Student: The target is an R3H domain-containing protein from Candidatus Gottesmanbacteria, possibly just one domain of it: MKKKSVSQTETVKETVDDLLKKLKVESTVSVEEVTTDEEIHYQINIESPETGLLIGYHGETINSLQLLLGVILYKKLGKWIRVIMDVGEYRKMREESIKEMVNRIILEVERTGQPVEMPYLSPLERRIVHMMLTEHKTLTSQSHGEGRDRRVTVKPR

The starting design is an 84-residue minibinder: SEEPRELKREVRRKVRRLERLIGELERRGPDSPEGAAFLSFLQGALTLYQEQIRANPFDQEEDIPALRAAIEAITALIRMAEAQ

Backbone model:
Amino acid sequence: MKKKSVSQTETVKETVDDLLKKLKVESTVSVEEVTTDEEIHYQINIESPETGLLIGYHGETINSLQLLLGVILYKKLGKWIRVIMDVGEYRKMREESIKEMVNRIILEVERTGQPVEMPYLSPLERRIVHMMLTEHKTLTSQSHGEGRDRRVTVKPR
Amino acid sequence: SEEPRELKREVRRKVRRLERLIGELERRGPDSPEGAAFLSFLQGALTLYQEQIRANPFDQEEDIPALRAAIEAITALIRMAEAQ
């Protein structure tokens, strides 16, 4: 009689459950394997009454937890796997908010001709801004600064 | 190669800084349930990183992405602790 092996998805879920338990955070976790352009990542969705704690200021806490999970899984699995950790719909709503902000800033720069510096954005979020401006005819975006001081400015070409 | 060892030294330095900052928060004591929950969160995260560093050598080229991830994450934890 063969024992059923634990899937990588189940291993990820068990690891997240254990992590959140050790952090004393009440949660419900689901994990989904997502395949995009021959790359695989694991989407981890967390529901918790402690959403503010898990997300933190501008997503700093959830991003730090995501990286901690990655390190734990790397040593457990012997390979680096890509995980995306989210609480509720935070990342989707954040992305939509950033796109709306960029659109308003584009209109402002078109109207005034003056550069506009955006508030702090994560590296992934800065990439969204750069991608949105890639095909714009008259405006461009530029990252400047280092670390947490890194900012994106939208400006005329 | 030498780069993993350098990154691991940086991880250890940041873990020690985080540990010191958490110690300061512990001595001051939280003044709200939210502050207490946040302190508990930082303590747990510190412990998990200490366990990973103690249990694993992290001295190979393939460890570099994990070491960089740890540096970024611990740096964020330090900033969160400093904001308290």

What is the site like?

Tutor: It is mostly helical, with leucines and aromatic residues alongside several charged ones, and the binder meets it with helices 2 and 3 and the loop between them. Nothing here is measured; structures and binding effects alike are predictions.

Student: I'm curious whether mutating the binder's phenylalanine 41 to arginine leaves the target bound more firmly.

Tutor: No, far less firmly, the prediction says. Phe41, on helix 2, nestles among the target's Leu23, Leu53, Thr61 and Leu65. The arginine variant has no reliably placed complex, plausibly because this greasy patch cannot accommodate a charge.

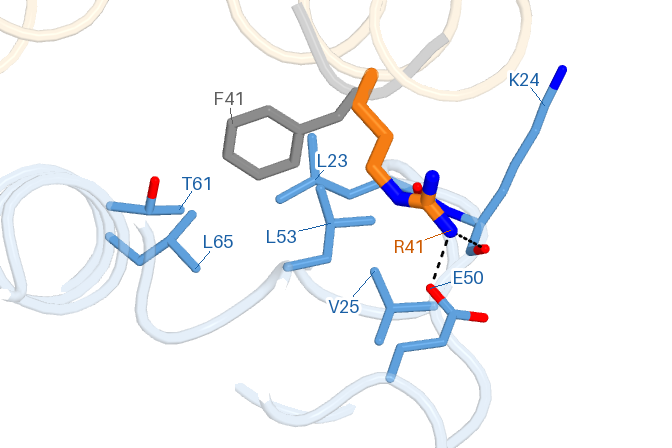
Phenylalanine 41 (gray) to arginine (orange), with target residues in blue, including Leu23, Leu53, Thr61 and Leu65. In every panel, a dashed line is a polar contact in that particular model; the text counts only contacts that most of the models share.

Student: What happens to affinity with aspartate 63 to glycine?

Tutor: Predicted affinity falls. Asp63, on helix 3, hydrogen-bonds to the target's Tyr74 and forms a salt bridge with its Lys75. Glycine has no side chain for either and may loosen the helix, though how this variant docks is uncertain.

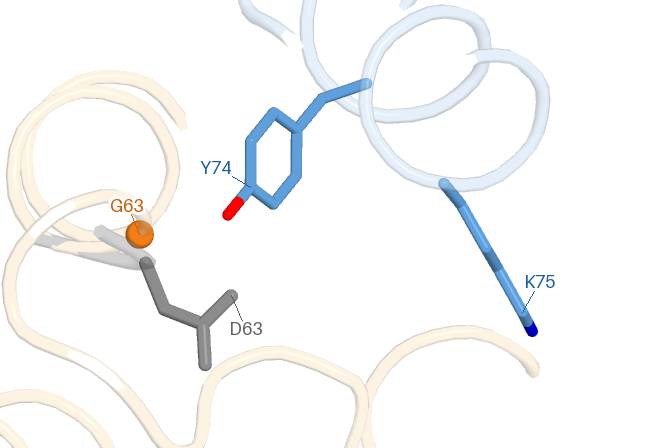
Aspartate 63 to glycine, beside target Tyr74 and Lys75.

Student: I'm thinking about phenylalanine 38 to alanine. Worth it?

Tutor: Probably, yes. A large gain is predicted, making this the best design so far. Both side chains, on helix 2, only graze the target's Leu53, so the contacts don't explain it.

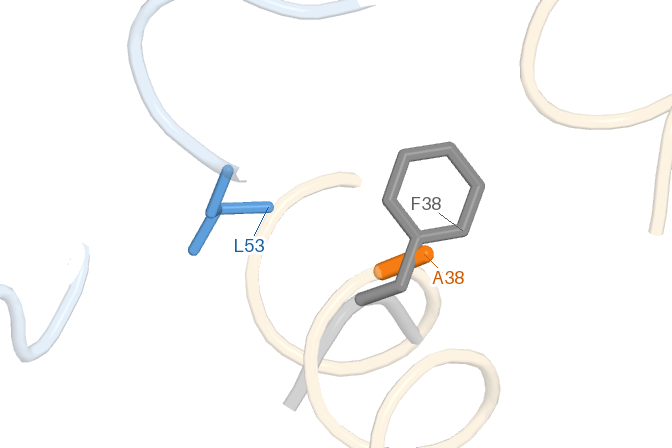
Phenylalanine 38 to alanine, near target Leu53.

Student: With Ala38 kept, is alanine 69 to glutamate an upgrade?

Tutor: No, a large predicted downgrade. Either residue, on helix 3, lies against the target's Leu67 and Trp80. Glutamate probably pays for shedding water beside those hydrophobic side chains.

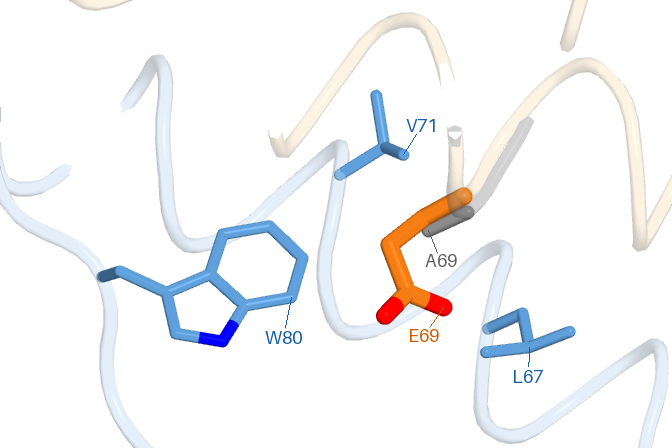
Alanine 69 to glutamate, with target Leu67, Val71 and Trp80.

Student: Suppose serine 40 to tryptophan is introduced. What happens to binding?

Tutor: It is expected to weaken sharply. Ser40, on helix 2, hardly reaches the target's Lys24, whereas tryptophan presses against it. Added contact need not help, and the ring may be too bulky here.

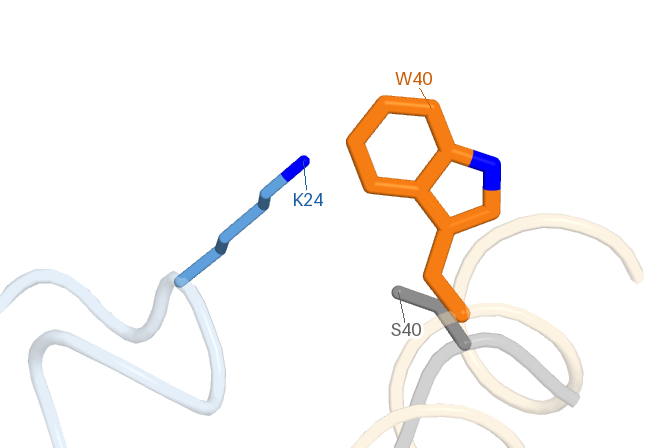
Serine 40 to tryptophan, beside target Lys24.

Student: Does aspartate 63 to arginine hold the target more firmly than the best design so far?

Tutor: No, far less firmly, as modelled. Aspartate's bonds to the target's Tyr74 and Lys75 vanish, and arginine finds no lasting partner. The binder's Gln52 picks up Lys75, but its Asn56 and Phe58 lose that contact. Together with the glycine variant, this suggests the negative charge matters.

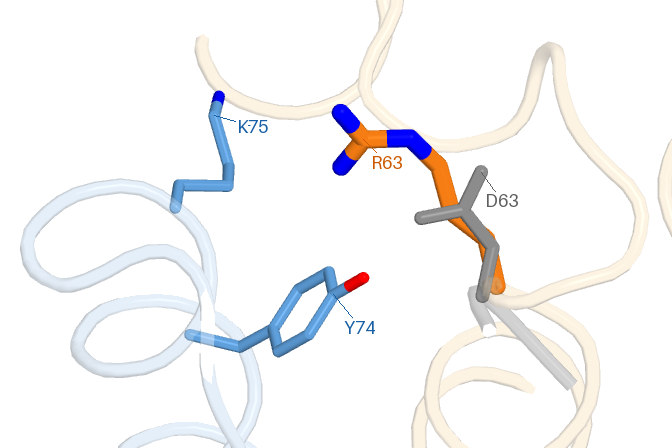
Aspartate 63 to arginine, with target Tyr74 and Lys75.

Student: How does affinity respond to phenylalanine 58 to asparagine?

Tutor: Computed affinity falls steeply. Phe58, in the loop, rests on the target's Val71 and Lys75, while asparagine only brushes Lys75. The hydrogen bond from binder Asp63 to target Tyr74 also goes, so the ring may brace its neighbours.

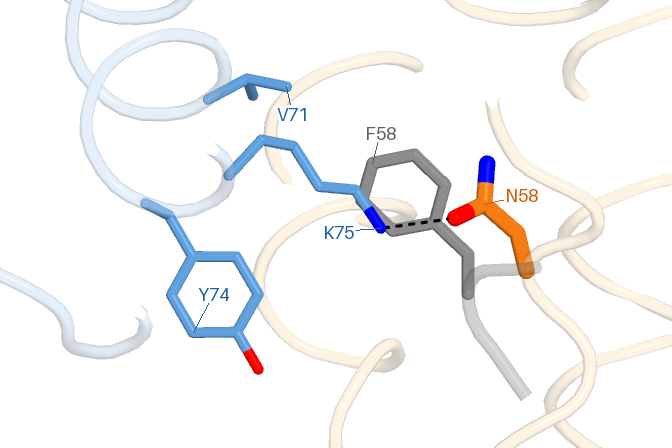
Phenylalanine 58 to asparagine, near target Val71, Tyr74 and Lys75.

Student: Is tyrosine 49 to phenylalanine worth making?

Tutor: Not for binding; no real change is expected, so Tyr49 stays. Either ring, on helix 2, leans on the target's Leu68, and the hydroxyl appears dispensable.

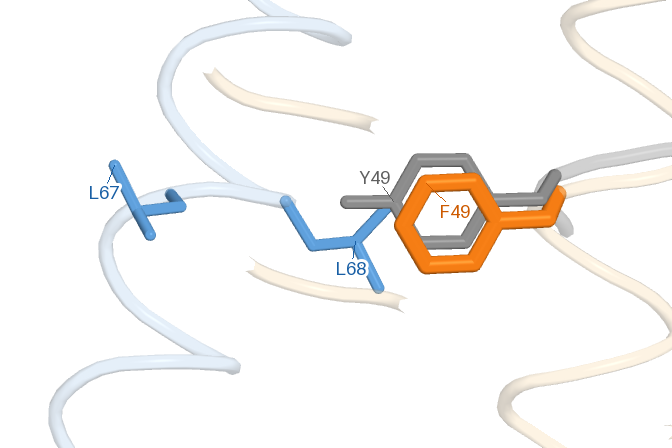
Tyrosine 49 to phenylalanine, with target Leu67 and Leu68.

Student: Is alanine 76 to valine an upgrade?

Tutor: Yes, a predicted upgrade, and it is carried forward. Ala76, on helix 3, scarcely meets the target's Glu60 and Ser64. Valine sits against both, probably filling spare room with its extra methyl groups. Binder Phe41 also gains contact with target Val25.

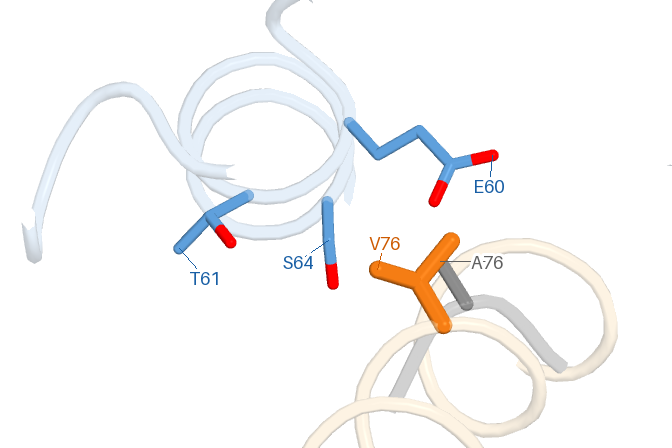
Alanine 76 to valine, beside target Glu60, Thr61 and Ser64.

Student: Suppose the mutation is tyrosine 49 to glutamine. What happens?

Tutor: Little change in binding is predicted, and tyrosine remains. Glutamine mostly lets go of the target's Leu68. Shifts elsewhere, including a new salt bridge from binder Glu51 to target Lys22, may compensate, or the ring may simply contribute little.

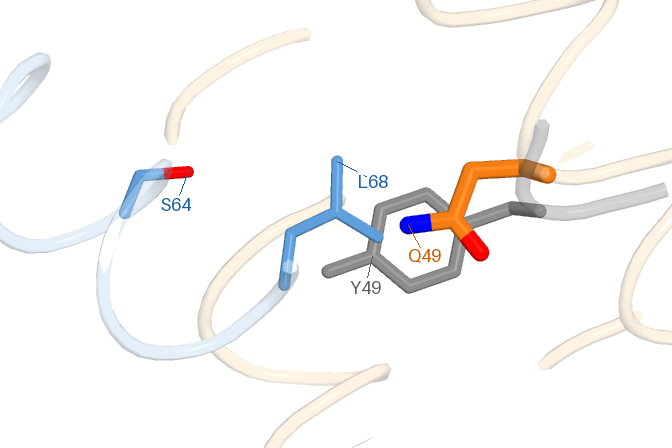
Tyrosine 49 to glutamine, with target Ser64 and Leu68.

Student: I'm curious whether tyrosine 49 to alanine leaves the target more firmly bound.

Tutor: No, about as firmly, by prediction, so it isn't kept. Alanine gives up the target's Leu68 and makes no stable contact. With phenylalanine and glutamine also neutral, this position seems to touch the target without adding much.

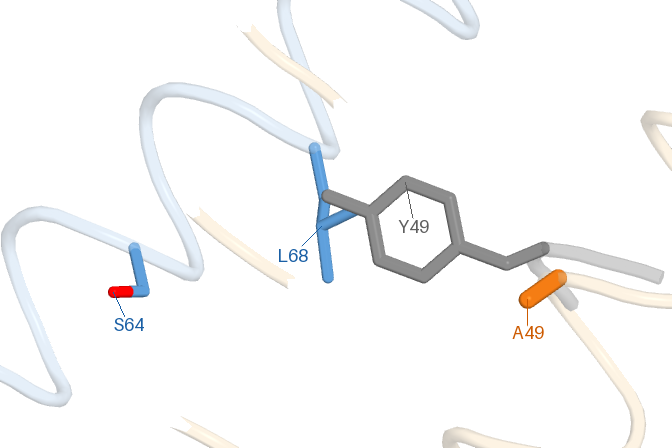
Tyrosine 49 to alanine, near target Ser64 and Leu68.

Student: What happens to affinity with serine 40 to tyrosine?

Tutor: Modelled affinity falls. Serine here just skims the target's Leu23, while tyrosine lies against its Lys24. As with tryptophan, a large ring seems to cost more than that contact returns.

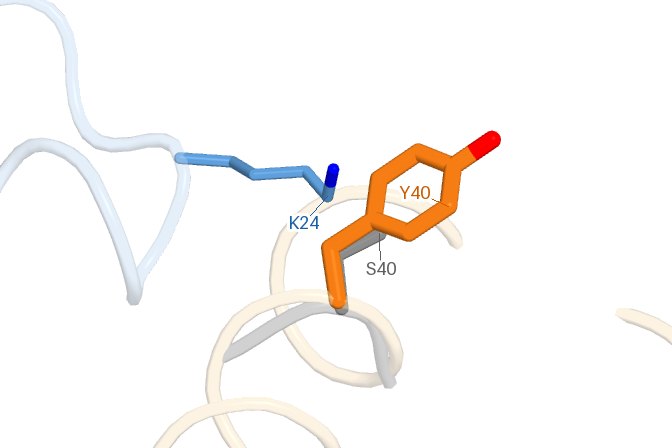
Serine 40 to tyrosine, beside target Lys24.

Student: I'm considering leucine 77 to phenylalanine. Worth it?

Tutor: Probably, yes. A gain in binding is predicted, and the mutation is kept. Leu77, on helix 3, only grazes the target's Ser64; phenylalanine settles onto Ser64 and Leu65, probably covering that surface better. Other contacts shift too: binder Leu48 reaches target Leu19, while binder Ala73 loses its backbone hydrogen bond to target Ser64.

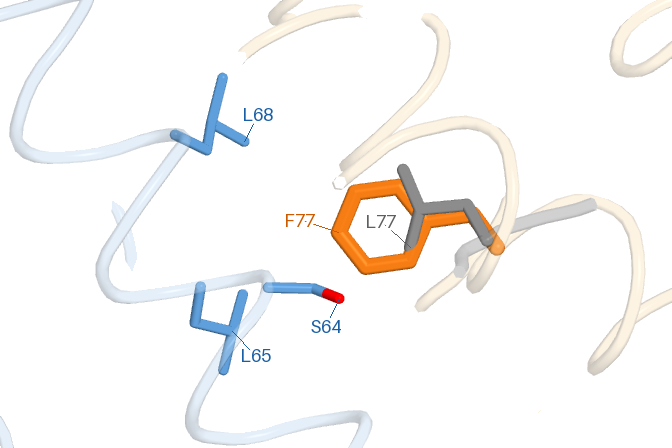
Leucine 77 to phenylalanine, with target Ser64, Leu65 and Leu68.

Student: Is phenylalanine 58 to tyrosine an upgrade?

Tutor: No, more of a sidegrade in the predictions, so Phe58 stays. Both rings contact the target's Val71 and Lys75. Set against asparagine, this suggests the ring is what counts.

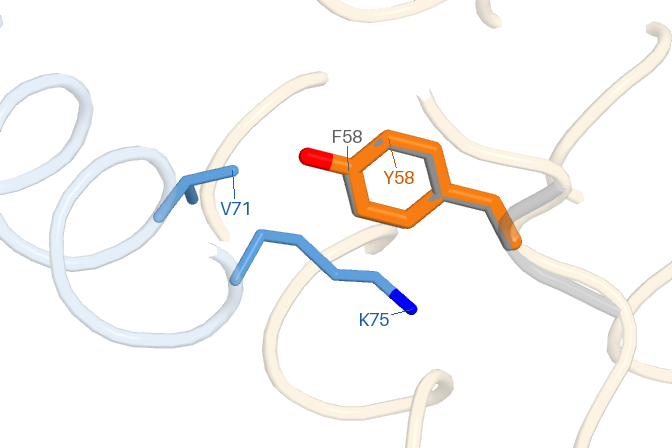
Phenylalanine 58 to tyrosine, near target Val71 and Lys75.

Student: Suppose glutamate 72 to arginine is introduced. What happens to binding?

Tutor: Little change is expected, and Glu72 stays. Both residues, on helix 3, touch the target's Leu67, presumably through their carbon stems, leaving the charge unimportant.

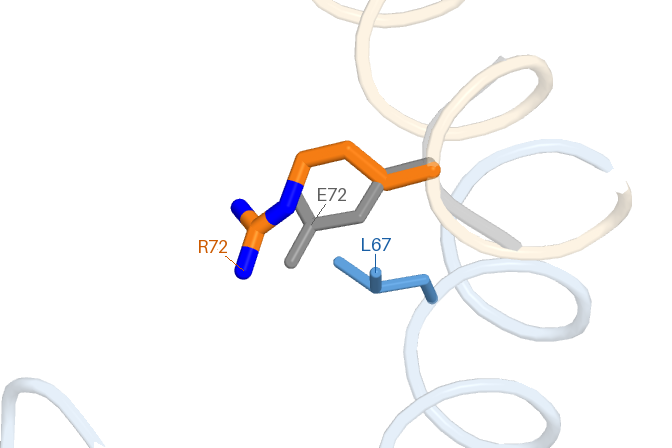
Glutamate 72 to arginine, beside target Leu67.

Student: Which design is best overall?

Tutor: The one combining phenylalanine 38 to alanine, alanine 76 to valine and leucine 77 to phenylalanine. It is predicted to bind far better than the start, with a confidently modelled interface. Its sequence is: SEEPRELKREVRRKVRRLERLIGELERRGPDSPEGAAALSFLQGALTLYQEQIRANPFDQEEDIPALRAAIEAITVFIRMAEAQ

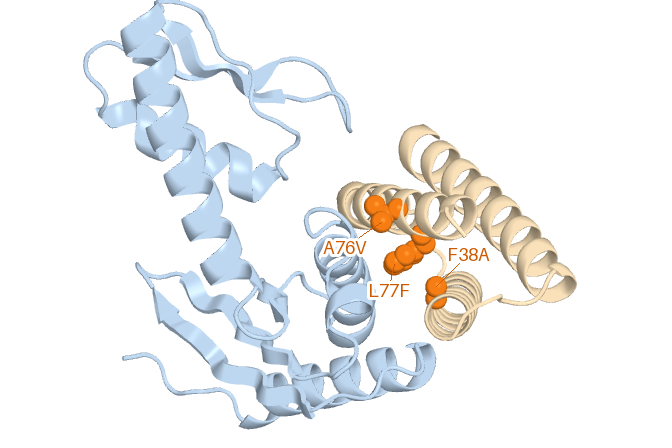
The whole complex, with the target pale blue, the binder pale orange and the mutated side chains as orange spheres.

Student: So what does this target want from a binder?

Tutor: The predictions favor Phe41 on the target's leucine-rich patch, an aromatic ring at binder position 58 against target Val71 and Lys75, and Asp63 bonded to target Tyr74 and Lys75. They also favor fuller packing around target Ser64 from the binder's Val76 and Phe77, and alanine over phenylalanine at 38, for unclear reasons. Binder positions 49 and 72 tolerate the substitutions tried. The things to avoid are arginine at 41, glutamate at 69, large rings at 40, asparagine at 58, and giving up the acid at 63.